Minibinder design against Mycoplasmatota NrnA

The target is the bifunctional oligoribonuclease and PAP phosphatase NrnA from Mycoplasmatota.

Target sequence: MKQKFTQFWQYILENEYITLLTHKNPDGDTIGSSIALREIILLNSKKTKQVEISGGDCPRNLEFLFPNKLDLVDKDFFDKSLKIVVDTCNKKRVFDQRVEPIHSLKFDHHPEEDQFMFGIGGDYWPATGQLLAEMVIELNLKVNQLALQAMTIAILTDTNNFTERNISSKTFDVMSWIMTKGVDYKKAINSIKLNNEEKQIIHNTISTIKTEGIVSYIISEKIISNDIVRPLVNQFLNISNSEVNLAVLKDKRGLYRCSIRSTSSFDVNEIAKIFGGGGHHNSSGFILNSIEEVKNVLEIINAKK

Starting minibinder: GLDFDDFDDDDDFFDAFFDNEDNDDDDDDGGGTAAERRERRAARRERNQQRVRELLALLRSGAMSEEEVFRALLQ

This is the structural model for those sequences.
Amino acid sequence: MKQKFTQFWQYILENEYITLLTHKNPDGDTIGSSIALREIILLNSKKTKQVEISGGDCPRNLEFLFPNKLDLVDKDFFDKSLKIVVDTCNKKRVFDQRVEPIHSLKFDHHPEEDQFMFGIGGDYWPATGQLLAEMVIELNLKVNQLALQAMTIAILTDTNNFTERNISSKTFDVMSWIMTKGVDYKKAINSIKLNNEEKQIIHNTISTIKTEGIVSYIISEKIISNDIVRPLVNQFLNISNSEVNLAVLKDKRGLYRCSIRSTSSFDVNEIAKIFGGGGHHNSSGFILNSIEEVKNVLEIINAKK
Amino acid sequence: GLDFDDFDDDDDFFDAFFDNEDNDDDDDDGGGTAAERRERRAARRERNQQRVRELLALLRSGAMSEEEVFRALLQ
């Protein structure tokens, strides 16, 4: 692993201009890892003069990490810079579609899908932020407070506060090192919390819960941003007692993103496929063009039982 | 059920899942601009939902059985 870290870092040291590329619908891992990597590059590379992050659709609770907003970098800078794809392994998921993987580096914790010029990745890291921290420790690179906070945010969000993913003793060794370097850990946790408006949207949406036959469902009246979908669905699932659970969540296009879950052997993937979606046997999703289609979904679920 | 191994990758699963629903790059739908791909995906969604409405109307009227409707929906 040290050899791959050294080679990756050598590419960075040879370049004056670097563009870090986030994935679509970015989360704390792609954003936090990109911010941290930018800071680490600028602290440790004498040749690198400018590092930009190219992406978009930054969640509200991560906007404080950008002085203006997360947006596409201009074409002239993009063209002259070394591209590094952060926290994804295929072009389809990269926000900035100008990327050419064969001419780019990868820094990611997913299994490889596209061919990159060079990359570090694998599913044995629970977050790209942990991968980054391990490289920093191995290469003895300098860090600053923003890099420490951003790595912390990346790890916390992808592991759901150390409750999910393939966390290990190494995860806590990394966090111990971050703490020893002086991160304001409480500030990092508090900065990514949902605000009162977001909590109210979740409360109001869950209060719409209804049960028809074997299915409980909720329907949002407000647009549900990508950053609150998972908290909302998880809270709905925690309070529902039904065999099938359907969340109907309005999106920014005016369409309805539907999450459908089963606590039994009921195959929700078959339901999702009828509406052009997919997923897993107990957890699937699909999109409805109109709220009026919800009655059809409910009828099909209850008839299929 | 949903395996814990699958759930361990849940952030990437959710992102890929919702991106696939928004993005016409999954599966070989053909080429074209992003706007053209979005239009084709929207048209396919409307055709699917129209088909569902038609089959459920036949079910409600008694013209088709539940078994016949489900077989048609799953094709």

All structures and binding changes here are computed predictions, and none has been checked by experiment.

Step 1 makes D19Y, R60K and L74V in the binder. D19 in helix 1 hydrogen-bonds to target N25, R60 in helix 3 engages target N296 and E299, and L74 in helix 4 rests on target I274. With these mutations in place, predicted binding is weaker than for the starting design, which remains the parent sequence. Y19 lies against target N25 and N226, K60 keeps only the E299 salt bridge, and V74 loses contact. The shorter side chains at 60 and 74 may lack the necessary reach.

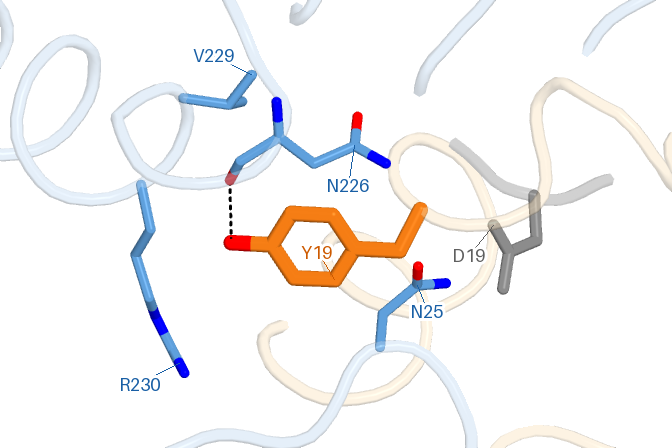
D19Y near target N25 and N226, with the old binder overlaid on the new pose (old side chain gray, new orange, target blue). In every panel, a dashed line is a polar contact in that particular model; some don't hold up in repeat predictions, and the text doesn't count them.

Step 2 makes A16I and Q49I. A16 in helix 1 grazes target R93, while Q49 in helix 3 hydrogen-bonds to the target backbone at I287 and N289. The variant is predicted to perform far worse than the parent sequence. No reliable complex emerges, plausibly because an isoleucine side chain cannot replace those hydrogen bonds.

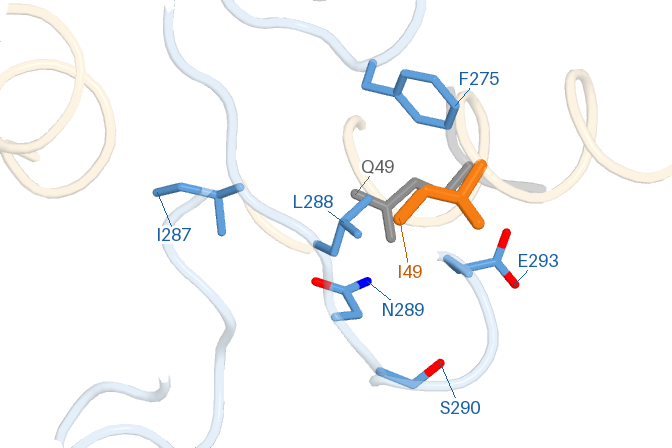
Q49I beside target F275, I287, L288 and N289.

Step 3 makes D6S, D12E and F70Y. Loop residue D6 has no stable partner, D12 in helix 1 forms salt bridges with target R93 and R165, and F70 in helix 4 covers target I300, A303 and K304. Modelled binding is essentially unaffected. S6 stays free, E12 loses the bridges, and Y70 adds hydrogen bonds to the target backbone at I300 and K304, so gains and losses may cancel.

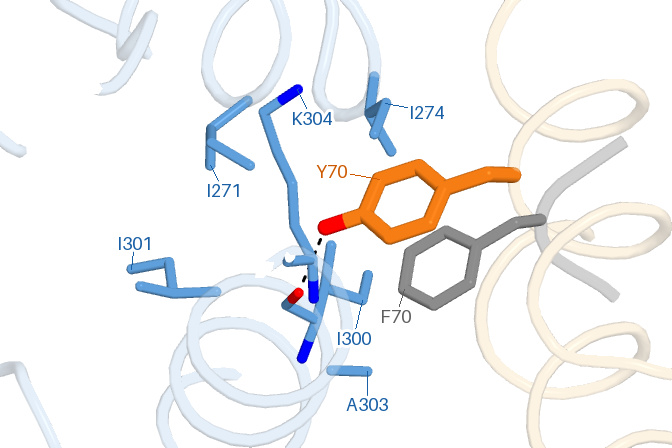
F70Y beside target I300, A303 and K304.

Step 4 makes R41F at a helix 3 position with no lasting target contact. Per the model, binding moves neither up nor down. F41 also finds no partner, which probably explains the indifference.

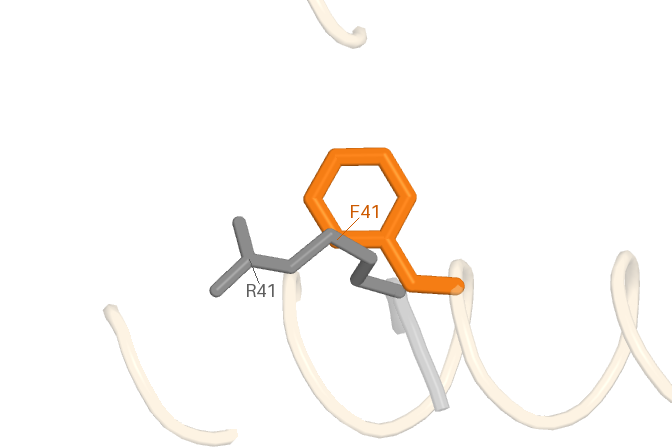
R41F, with no target residue near enough to draw.

Step 5 makes D25Q in helix 1, where the aspartate has no firm hold on the target. Bearing this mutation, the binder is expected to bind with much the same strength. Q25 is equally unengaged, so this charge seems dispensable.

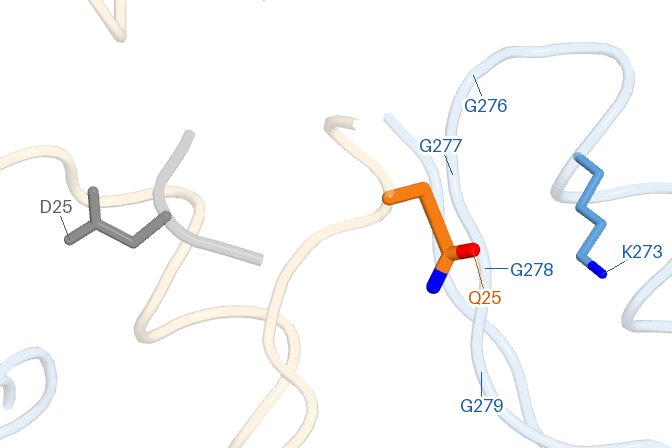
D25Q near target K273 and G276 to G279, with the old binder overlaid on the new pose.

Step 6 makes F14W and F17Y in helix 1. F14 has no stable contact, and F17 rests on target G285. With both in place, predicted binding is about the same as for the parent sequence. W14 reaches target V229, V233 and S259, and Y17 hydrogen-bonds to the backbone of target F286. The contacts do not explain why this brings no gain.

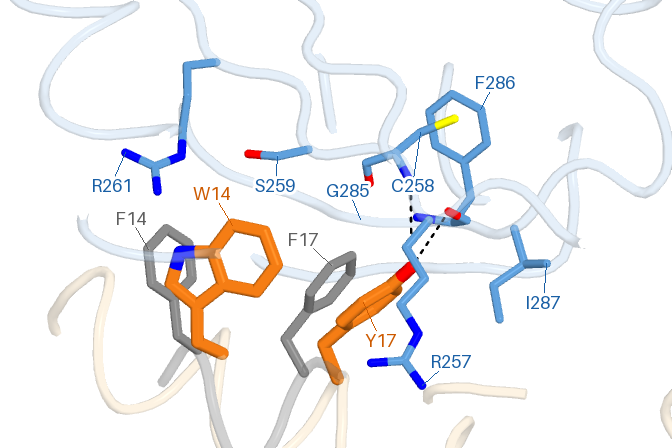
F17Y and F14W near target R257, S259, G285 and F286.

Step 7 makes F7M in the N-terminal loop, where F7 has no regular partner. The variant performs on par with the parent sequence in the prediction. M7 has none either, so the swap probably goes unfelt.

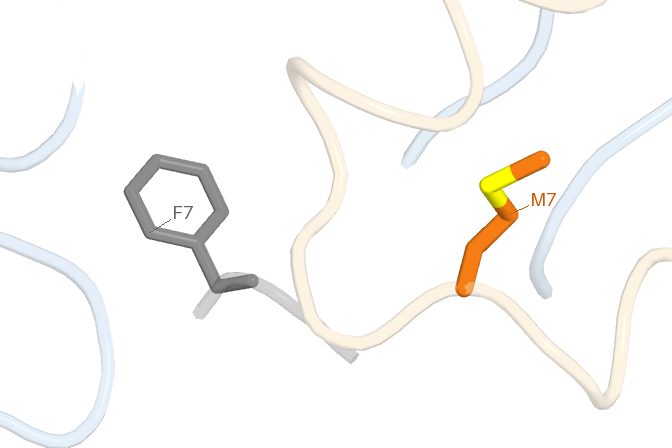
F7M, with the old binder overlaid on the new pose and no target residue in drawing range.

Step 8 makes G1H, D15N and L73F. Terminal G1 is free, D15 in helix 1 brushes target N25 and R93, and L73 in helix 4 sits against target I274 and I300. Computed binding suffers. F73 keeps those partners, but the binder shifts, L74 leaves target I274, and binder D9 and D12 approach target D158 and D27. Crowding by the ring and repulsion between acids could both contribute.

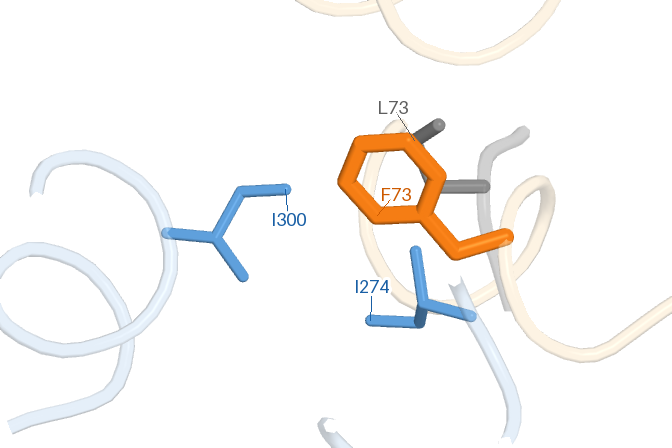
L73F against target I274 and I300.

Step 9 makes F70I alone, replacing the ring that lies on target I300, A303 and K304. Per the model, binding moves upward, and this becomes the parent sequence. I70 keeps A303 and K304, while binder F18, E66 and L74 gain contacts with target F286, A303 and E270, respectively. A smaller hydrophobic side chain seems to let the binder settle more favorably.

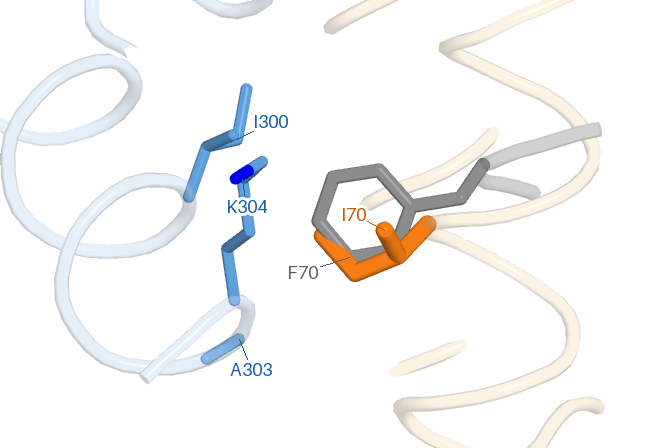
F70I beside target I300, A303 and K304.

Step 10 makes D8I, F18N and E66M. Loop residue D8 skims target N25, F18 in helix 1 lies across target G277 and G285 to I287, and E66 in helix 4 meets target A303. Bearing these mutations, the binder is predicted to bind less strongly. I8 leans on N25 and M66 retains A303, but N18 disengages, making the lost aromatic packing a likely cause.

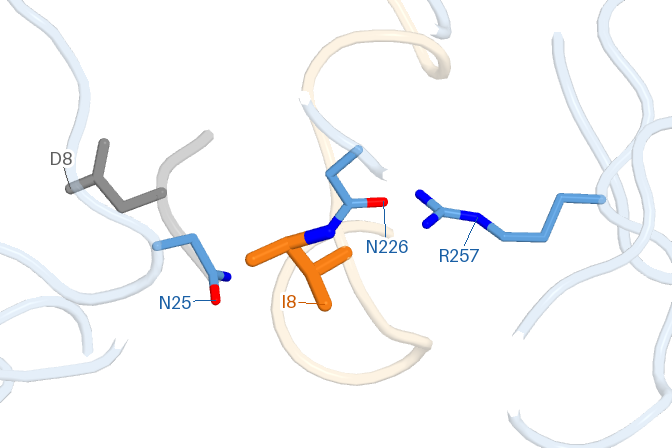
D8I near target N25, N226 and R257, with the old binder overlaid on the new pose.

Step 11 makes L2Q and I70H. Loop residue L2 is unengaged, and I70 touches target A303 and K304. With the pair in place, modelled binding is weaker than for the parent sequence. Q2 stays free and H70 keeps only K304, suggesting that a polar imidazole suits this patch less well.

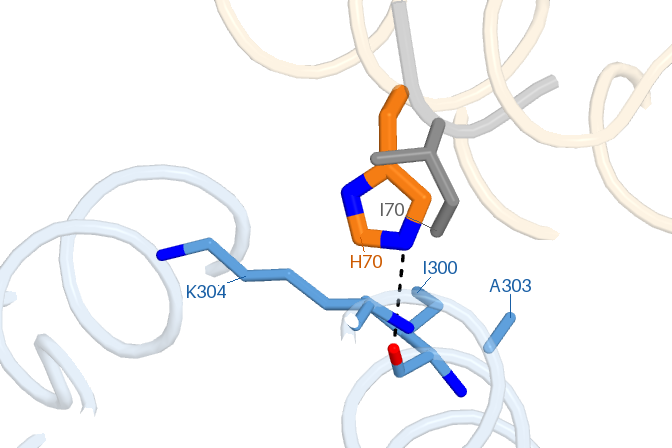
I70H beside target I300, A303 and K304.

Step 12 makes F17L, G32M and N48A. F17 lies on target S284 and G285, loop residue G32 has no partner, and N48 in helix 3 meets target F275. The variant is predicted to perform better than the parent sequence and replaces it. L17 touches target G278 and G285, M32 is free, and A48 stays on F275, whose backbone gains a hydrogen bond from binder Q49. Alanine may let helix 3 sit closer, though no mutation is tested alone.

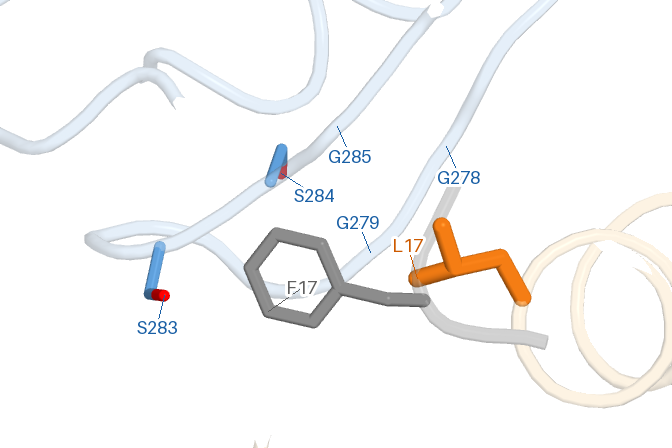
F17L near target G278, S284 and G285.

Step 13 makes the reversions A48N and I70F. A48 touches target F275, and I70 now touches target I300 and A303. Predicted binding suffers greatly. N48 only grazes F275, binder Q49 loses its bond to that residue, and F70 rests on target I300 and K304. This supports compact side chains here without separating the two effects.

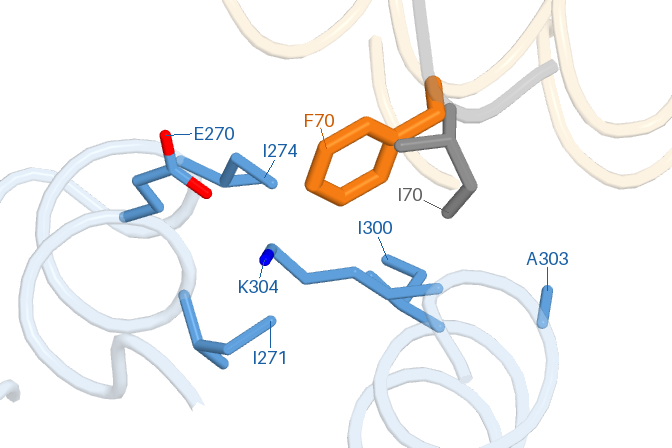
I70F near target I274, I300, A303 and K304.

Step 14 makes Q49V, replacing the glutamine that hydrogen-bonds to the target backbone at F275, I287 and N289. Per the model, binding moves sharply downward. The binder cannot be placed reliably, as with Q49I, suggesting that a branched, nonpolar side chain cannot serve as this anchor.

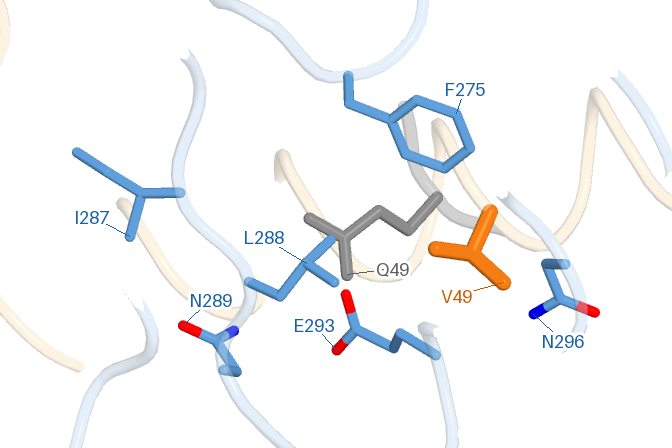
Q49V beside target F275, I287 and N289.

Step 15 makes D9T, F14V and Q49Y. In the parent sequence, loop residue D9 is free, F14 rests on target G285, and Q49 holds its backbone bonds. Bearing these mutations, the binder is expected to bind less strongly. T9 brushes target R165 and R230, and V14 touches target R257 and G285. Y49 bonds to target I287 and N289 but not F275, so tyrosine may be only a partial substitute.

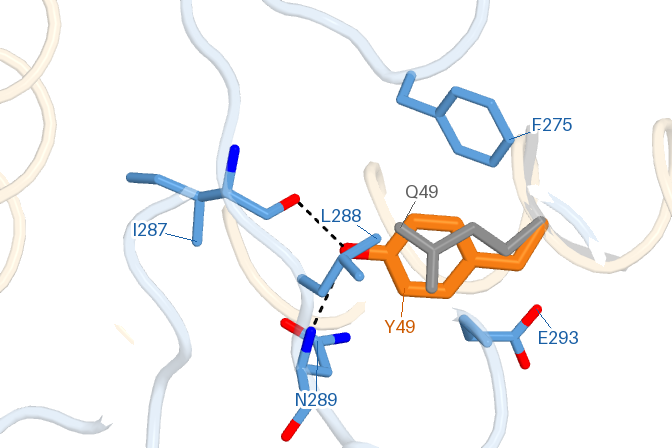
Q49Y beside target F275, I287, N289 and E293.

Step 16 makes D10P and L59K. D10 in helix 1 forms salt bridges with target R253 and R257, and L59 in helix 3 just reaches target E299. With both in place, predicted binding is stronger than for the parent sequence, and both are kept. P10 nestles against target R257 and I287, K59 pairs with E299, and binder D3 gains salt bridges to target R230 and R261. The new charge pair, a repositioned N-terminal loop or both could be responsible.

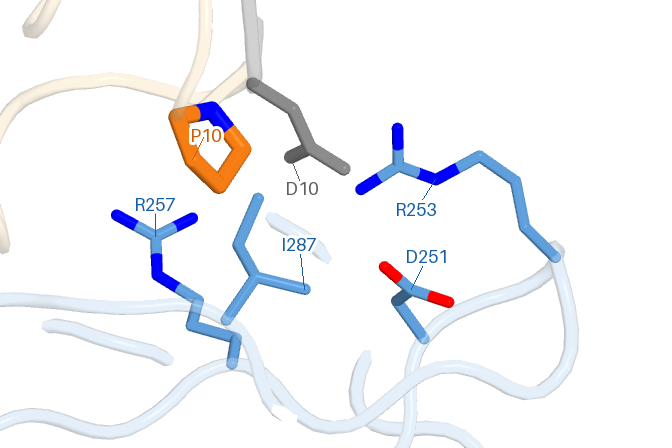
D10P near target R253, R257 and I287.

The best design comes from step 16. It carries D10P, F17L, G32M, N48A, L59K and F70I, and is predicted to bind far better than the start.

Final sequence: GLDFDDFDDPDDFFDALFDNEDNDDDDDDGGMTAAERRERRAARRERAQQRVRELLALKRSGAMSEEEVIRALLQ

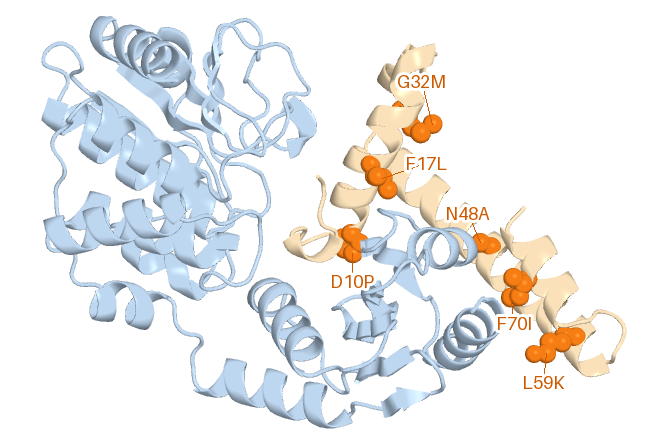
The final complex, with the target pale blue, the binder pale orange and the changed side chains as orange spheres.

The predictions most clearly favor glutamine at binder position 49, bonding to the target backbone at F275, I287 and N289, and isoleucine at 70, against target I300 and A303. Binder V52, L73 and L74 supply nearby hydrophobic packing. Evidence from combined mutations also favors alanine at 48 beside target F275, lysine at 59 and arginine at 60 facing target E299, proline at 10, and leucine at 17 on the target's glycine-rich loop. In the final model, the acidic binder residues D3, D5, D6 and D11 complement the target's R230, R253 and R261.

The predictions argue against isoleucine, valine or tyrosine at binder position 49 and against rings at 70. With less certainty, they also disfavor asparagine at 18, phenylalanine at 73 and shorter side chains at 60 and 74.